Scientist: The target is a JAB domain-containing protein from Alphaproteobacteria.

Target sequence: MQIALSSTVRKKICSELALSGRRETGGLLLAEQLDDQGRFRVVDVTVDPSGGESAYFERRPELHAQALEAFFEKNGNEFGRFNYLGEWHSHPSFPVDPSITDIRTMQAMVEDVGNIDFSVLMIVRLRMFVMLQVGTYLFMRGQHPQRVEMIDDPMPRSKRRFI

Starting minibinder: SVVEELLEEGSKVNFTPFQRFGFMLLIIKYKMLEKELKDAKEKGESEEIIELLETSLKTLKKLAEGMIAAVAEYERLNQ

Predicted complex (target, then binder):
């Protein structure tokens, strides 16, 4: 799996981290599947305005529902091309490695919650007010977390059809 | 239940891995939101909070149904 982070999303995350300061914040990763070879582009994120809460994904379910609806409608409900990819949150004062809690949460998602094949966690940290650090991890049932390769954002010109 | 119905209807179509991830996240989110609504009612949260949670459940259900319908339509056209 390879993931590109668009410049727009990078700026959005930087702004949210500057605003939240020492509080953890996070949300959903919304992505475009670029091809059938496991390349994705994060085209938007949702942001949990409650920030700093340990159960960040669950704190504002109504905001995520509205943001998801808007995202799918904006992209023509092309669920094979545009969909969820995973979650993101910040480590304002820690490395971008997943904590024990992060690992347990993401592993429970792939082990305990139905037929999920994979889940992605993107951890971000703003350094020196302007430098965005990114650590991205793939979770699969019965496997240790695997680090995902972040790639440069390709031009959005692929017309490849899925299926 | 709504979740059981969605899972049954979802089993009738062939999601790609990416579509199935998106569908199952909606199911997970729906289940978590049902728990949040139950807890909010037990805590005596405001009517505004309860209505917001109920609207969000309706939105998530609509999205999950939309994914099923989109794949079902694709399969119907390509038989």
């Amino acid at each position: 799996m390879q993931i590109a982070l668009s410049s727009t999303v990078r700026k959005k995350i930087c702004s949210e981290l500057a605003l939240s300061g020492r509080r953890e914040t996070g949300g959903l990763l919304l992505a475009e599947q670029l091809d059938d070879q496991g390349r994705f582009r994060v085209v938007d994120v949702t942001v949990d305005p409650s920030g700093g809460e340990s159960a960040y994904f669950e704190r504002r379910p109504e905001l995520h529902a509205q943001a998801l609806e808007a995202f799918f409608e904006k992209n023509g409900n092309e669920f094979g091309r545009f969909n969820y990819l995973g979650e993101w949150h910040s480590h304002p004062s820690f490395p971008v490695d997943p904590s024990i809690t992060d690992i347990r949460t993401m592993q429970a998602m792939v082990e305990d919650v139905g037929n999920i094949d994979f889940s992605v966690l993107m951890i971000v940290r703003l350094r020196m007010f302007v430098m965005l650090q990114v650590g991205t991890y793939l979770f699969m049932r019965g496997q240790h977390p695997q680090r995902v390769e972040m790639i440069d954002d390709p031009m959005p010109r692929s017309k490849r059809r899925f299926i | 239940s709504v979740v059981e119905e969605l899972l049954e209807e979802g089993s009738k179509v062939n999601f790609t891995p990416f579509q199935r991830f998106g569908f199952m996240l909606l199911i997970i989110k729906y289940k978590m939101l049902e728990k949040e609504l139950k807890d909010a009612k037990e805590k005596g949260e405001s009517e505004e909070i309860i209505e917001l949670l109920e609207t969000s459940l309706k939105t998530l259900k609509k999205l999950a149904e939309g994914m099923i319908a989109a794949v079902a339509e694709y399969e119907r056209l390509n038989q």

Colleague: The structures and binding effects, however plausible, are computed rather than measured.

Scientist: With the starting binder as the baseline, what does M67V do?

Colleague: M67, on the binder's third helix, rests against target F72 and F79. The edit is predicted to be damaging, so methionine stays. Valine still meets F79 but loses F72, which suggests that a short, branched side chain cannot span these aromatic rings as the long, flexible methionine does.

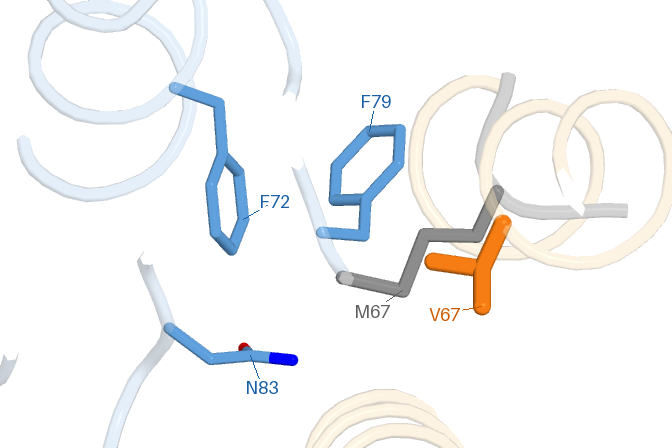
M67V beside target F72, F79 and N83, with the old side chain in gray, the new one in orange and target residues in blue. These views use one predicted model apiece and draw its polar contacts as dashes; the text follows the consensus of the predictions, so the two can differ.

Scientist: How about L63N, one turn back along that helix?

Colleague: Binder L63 lies against target L68, E69 and F72. Computed binding goes down, and the baseline keeps leucine. Asparagine holds on to E69 and F72 but gives up L68. Its polar amide is probably a poor partner for this largely greasy patch, where it would shed water with little in return.

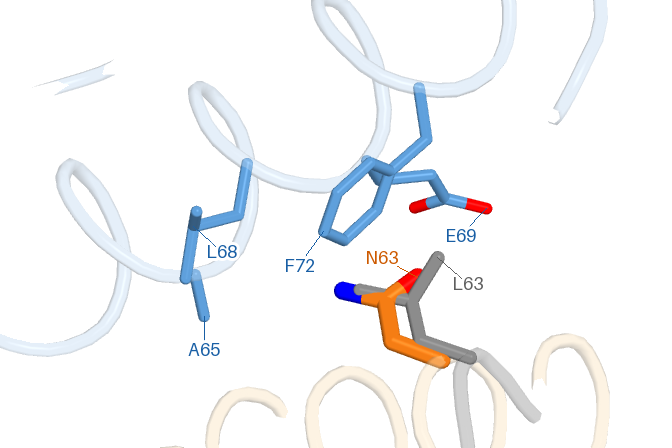
L63N with target A65, L68, E69 and F72.

Scientist: What happens with F18Y?

Colleague: F18, on the binder's second helix, nestles among target A31, Q33, F40, F82, N83 and L85, all on strands. Tyrosine is predicted to diminish binding sharply and is set aside. Its placement is too uncertain to describe contacts. The added hydroxyl may lack room or a hydrogen-bond partner, but that is conjecture.

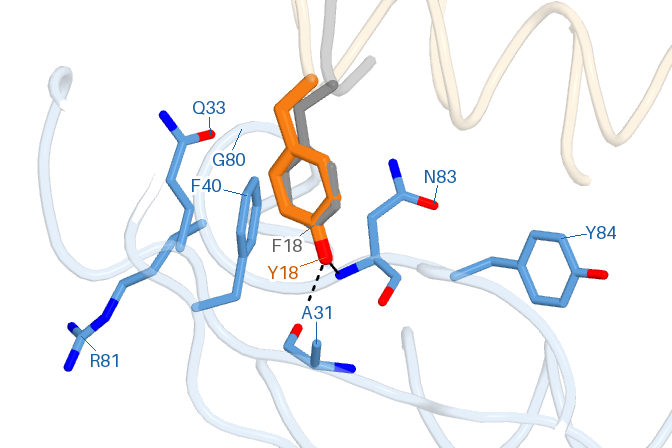
F18Y among target residues including A31, Q33, F40 and N83.

Scientist: And T59Y?

Colleague: Binder T59 sits on the third helix, touching target A65 and E69. Computed binding falls, so threonine remains. Tyrosine keeps those neighbours and adds target Q66. Nearby, binder S56 switches from target E62 to P61, and binder L60 from target A65 to F57. The bulky ring may gain its contact at the cost of shifting how the helix sits.

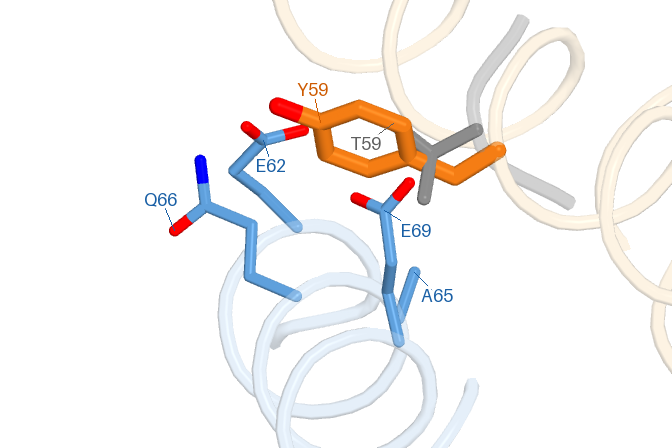
T59Y alongside target E62, A65, Q66 and E69.

Scientist: What does the same side chain do in S56Y?

Colleague: Binder S56, also on the third helix, meets target E62. This edit is predicted to be severely damaging and is dropped. Tyrosine contacts target A65 instead, and binder L52 loses E62 as well. A likely reading is that the helices approach too closely here to accommodate a large ring.

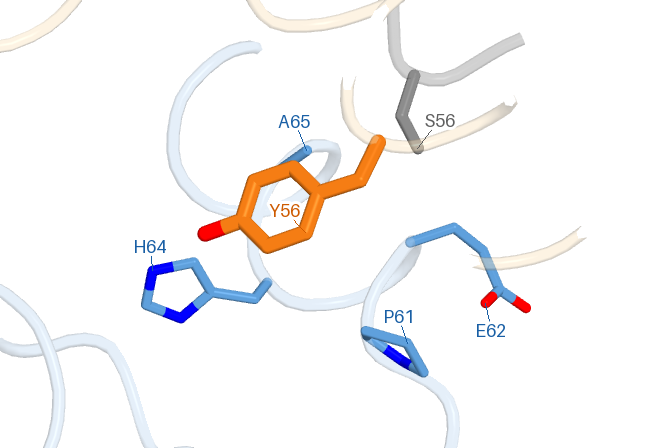
S56Y with target P61, E62, H64 and A65.

Scientist: How does the F18W mutant fare?

Colleague: It replaces the binder phenylalanine lodged among target A31, Q33, F40, F82, N83 and L85. Computed binding drops steeply, leaving the baseline unchanged. Tryptophan loses L85, spreads onto target E32, G80, R81 and Y84, and hydrogen-bonds to the Y84 backbone. Touching more need not mean fitting better, and the larger ring probably cannot settle as phenylalanine does.

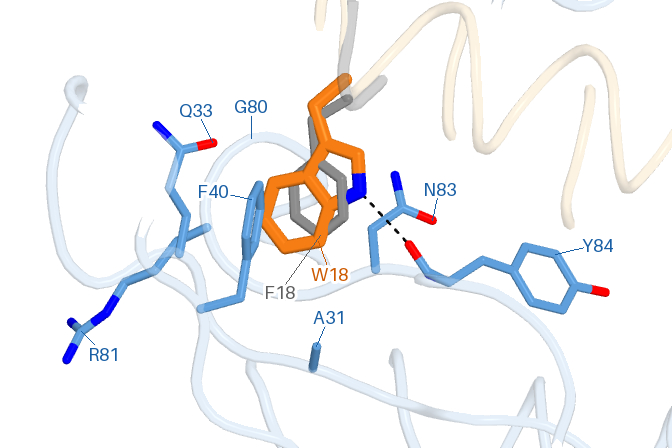
F18W among target residues including Q33, F40, G80, R81 and Y84.

Scientist: What about F21N?

Colleague: Binder F21, on the second helix, contacts target Y84, L85, G86, I116, F118 and S119. The edit is predicted to boost binding greatly, and this mutant becomes the baseline. Asparagine lies against just I116 and F118, but forms hydrogen bonds with the backbone of target D117 and F118. That loop appears to offer polar main-chain groups that a compact amide can satisfy and a phenyl ring cannot. Removing bulk may help too.

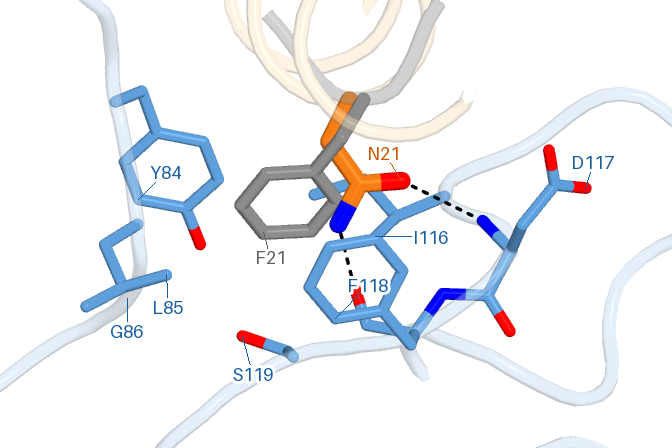
F21N with target Y84, L85, G86, I116, D117, F118 and S119.

Scientist: With N21 in the binder, what does P17S do?

Colleague: Binder P17, early in the second helix, only grazes target F118. Serine is predicted to be tolerated, with no clear gain, so proline stays. The new side chain makes fuller contact with F118, while binder N21 picks up target Y84 and binder L25 picks up target L28. These adjustments apparently add little overall.

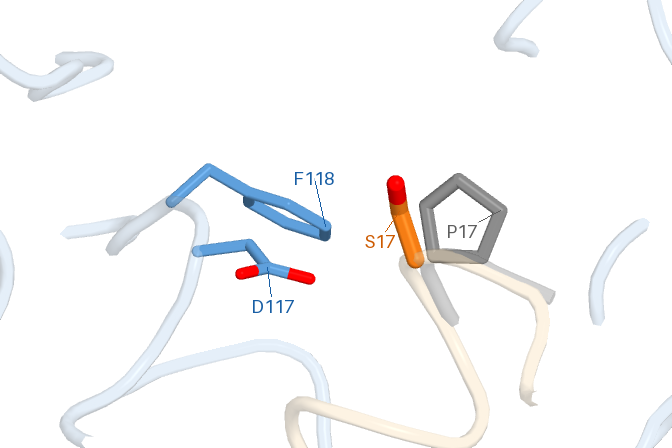
P17S next to target D117 and F118.

Scientist: And F18W on this baseline?

Colleague: Binder F18 now touches target G80 along with A31, Q33, F40, F82, N83 and L85. Tryptophan is again predicted to diminish binding, though less dramatically, and is not kept. It trades F82 for target Y84 and hydrogen-bonds to the G80 backbone, while binder N21 loses target I116. In both backgrounds, a new hydrogen bond seems insufficient to make up for an oversized ring.

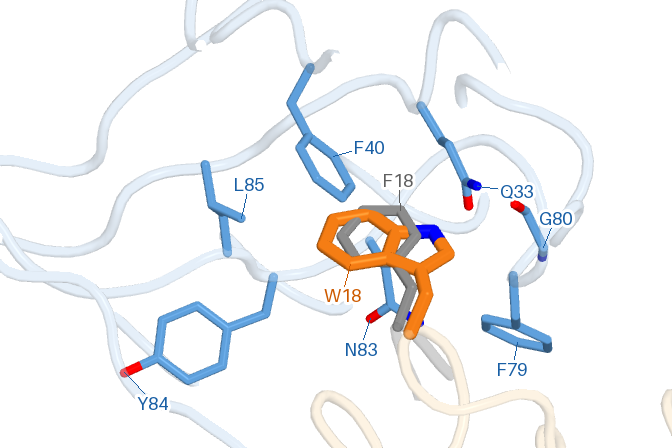
F18W with target residues including Q33, F40, G80, Y84 and L85.

Scientist: What is the effect of L52M?

Colleague: Binder L52, on the third helix, leans on target E62. Computed binding holds about level, and leucine remains. Methionine keeps E62 and reaches target R60, but binder E36 loses target P61 and binder S56 no longer rests against E62. The gain and losses may simply offset each other.

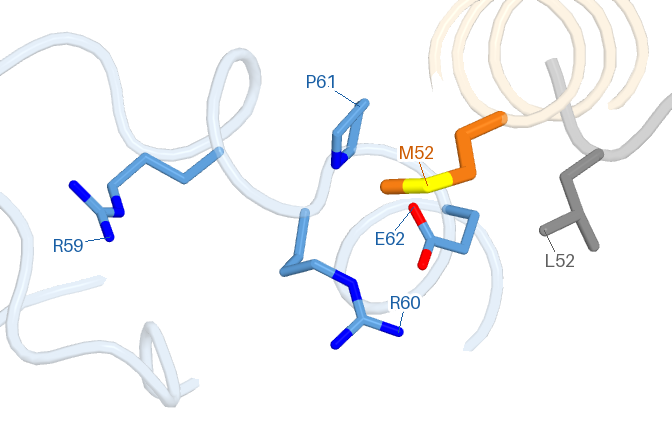
L52M beside target R59, R60, P61 and E62.

Scientist: How about E45F?

Colleague: E45 sits in a binder loop and has no lasting contact with the target. The edit is predicted to be neutral and is not carried forward. Phenylalanine finds no steady partner either. Even a drastic change of chemistry probably matters little when the side chain lies outside the interface.

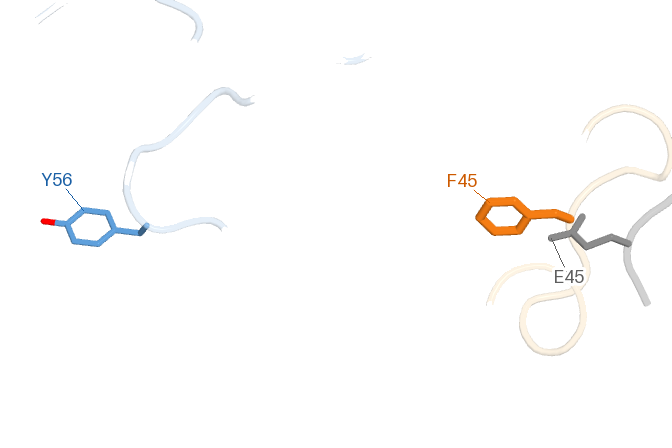
E45F shown with target Y56.

Scientist: What does L33F do?

Colleague: Binder L33, on the second helix, rests on target P61. Predicted binding is essentially unchanged, so the baseline stands. Phenylalanine also rests on P61, while binder S56 moves from target E62 to P61 and binder M67 loses target F72. Either nonpolar side chain seems able to cover the proline, with no evident reward for the larger one.

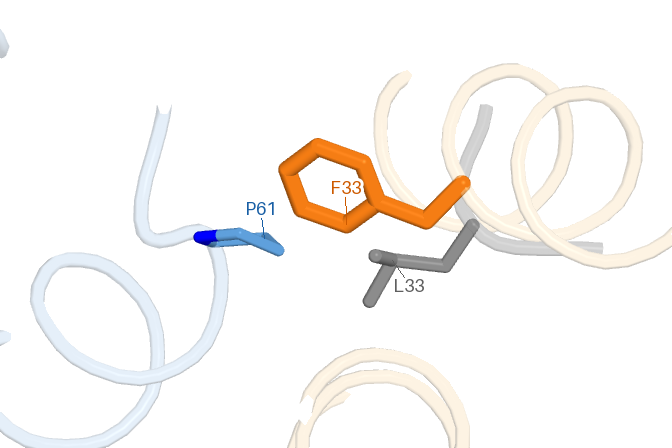
L33F against target P61.

Scientist: And E36Y, a turn farther along?

Colleague: Binder E36 also contacts target P61. Tyrosine is predicted to be tolerated without offering an advantage, and glutamate stays. The ring merely brushes target E58 and P61, so it probably buries too little surface to matter. Binder L25 and L26 gain contact with target L85 and Y84, respectively, to no apparent net effect.

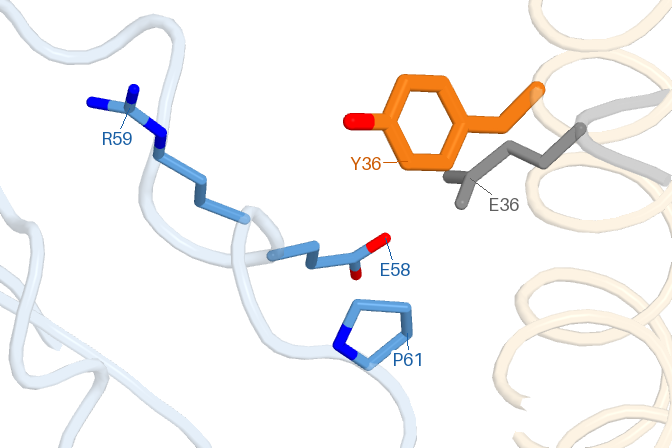
E36Y near target E58, R59 and P61.

Scientist: What happens in the F18E mutant?

Colleague: The binder's phenylalanine is still surrounded by target A31, Q33, F40, G80, F82, N83 and L85. Computed binding plunges, and the edit is discarded. Glutamate lies against only Q33 and F40, with a hydrogen bond from its backbone to N83. Losing the ring and placing a charge in largely nonpolar surroundings are both likely costs. Together with tyrosine and tryptophan, this points to a site selective for both shape and hydrophobicity.

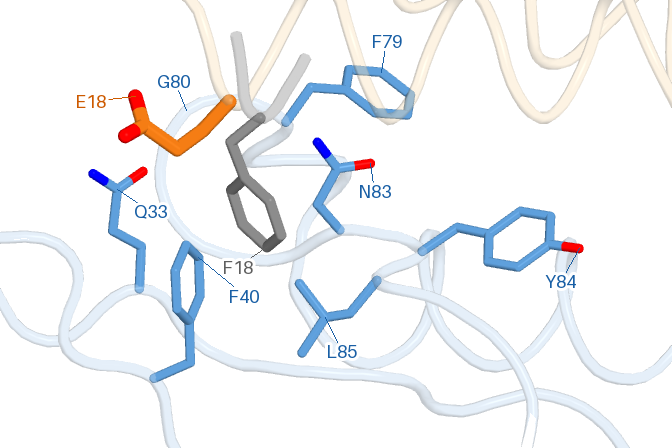
F18E among target residues including Q33, F40, N83 and L85.

Scientist: How does A70Q turn out?

Colleague: Binder A70, on the third helix, touches target F79. Glutamine is predicted to be advantageous, making F21N/A70Q the baseline. It preserves that contact and hydrogen-bonds to the backbone of target N77 and F79. Its length probably lets the amide reach polar groups in this loop, which alanine's methyl group could never engage.

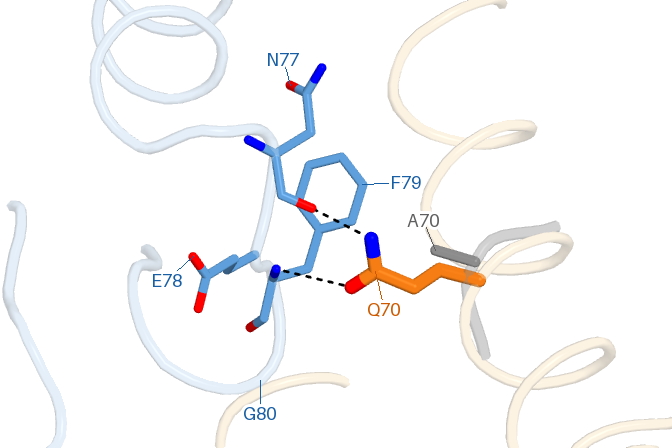
A70Q beside target N77, E78, F79 and G80.

Scientist: What about K29L?

Colleague: In the current baseline, binder K29 on the second helix makes only glancing contact with target H64. Computed binding goes up, and the baseline becomes F21N/K29L/A70Q. Leucine settles on target P61, and binder I28 gains target F57, although binder M24 loses target I116 and binder T59 loses target A65. A nonpolar side chain plausibly suits the surface around F57 and P61 better than a charged one that needs water or a polar partner.

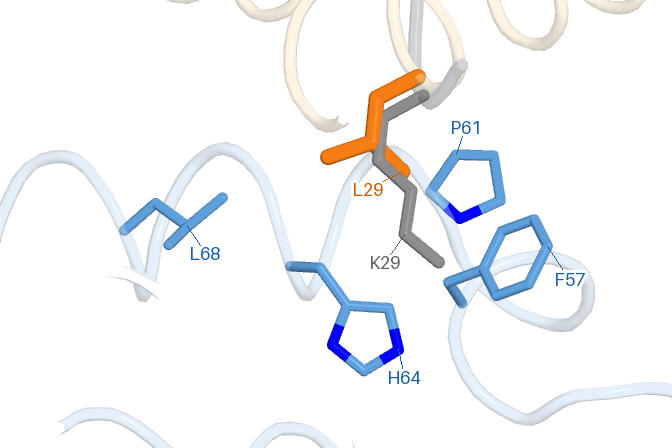
K29L with target F57, P61, H64 and L68.

Scientist: What does R20Q do?

Colleague: Binder R20, on the second helix, lies against target D117, forms a salt bridge with it and hydrogen-bonds to the backbone of target N115. The edit is predicted to make little difference, and arginine is retained. Glutamine scarcely reaches either residue, so the contacts do not explain the result. Perhaps water competes well for those polar groups, leaving the original interactions worth little.

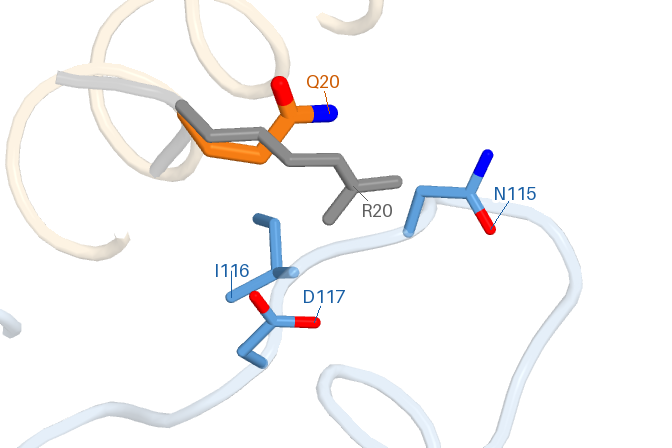
R20Q near target N115, I116 and D117.

Scientist: And G22N?

Colleague: Binder G22, on the same helix, just skims target N83 and Y84. Asparagine is predicted to be highly damaging, so glycine stays. The new side chain presses on both residues and hydrogen-bonds to the Y84 backbone. However, binder F18 loses target A31 and F82, and binder P17 loses target F118. Added bulk probably wedges the helix away and unseats F18.

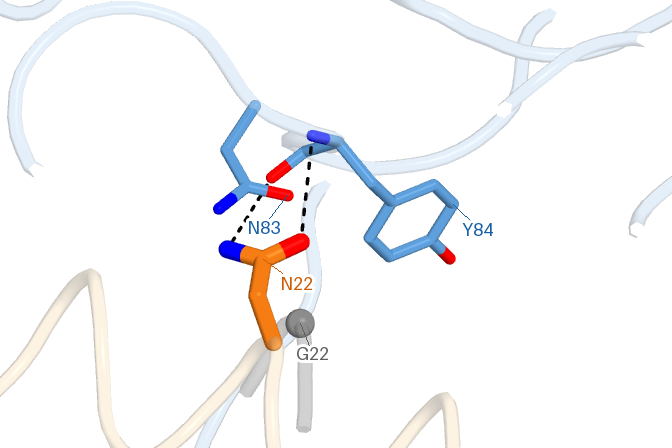
G22N against target N83 and Y84.

Scientist: Which design comes out best overall?

Colleague: F21N/K29L/A70Q is predicted to bind far better than the starting binder, and its interface is modelled with confidence.

Its sequence: SVVEELLEEGSKVNFTPFQRNGFMLLIILYKMLEKELKDAKEKGESEEIIELLETSLKTLKKLAEGMIAQVAEYERLNQ

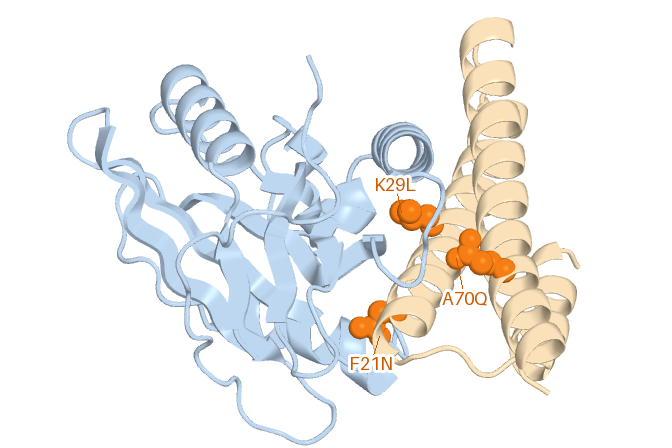
The whole final complex, with the target in pale blue, the binder in pale orange and the side chains changed by F21N/K29L/A70Q as orange spheres.

Scientist: So what does this target want from a binder?

Colleague: The predictions favor well-fitted nonpolar side chains combined with amides that reach the backbone of target loops. On the binder's second helix, that means phenylalanine at 18, in the site around target F40, and asparagine at 21, facing target D117 and F118, where the largest computed gain arises. Leucine at binder position 29 suits target P61. On the third helix, they favor leucine at 63 and methionine at 67, together covering target L68, F72 and F79, and glutamine at 70 for the backbone of target N77 and F79.

They argue against adding bulk where binder G22, S56 and T59 sit, against a polar replacement for L63 or a shorter one for M67, and against tyrosine, tryptophan or glutamate at 18. Binder positions 17, 20, 33, 36, 45 and 52 tolerate the edits tried, without a clear benefit. Extra contacts and hydrogen bonds are expected to help only when the side chain making them also fits the space available.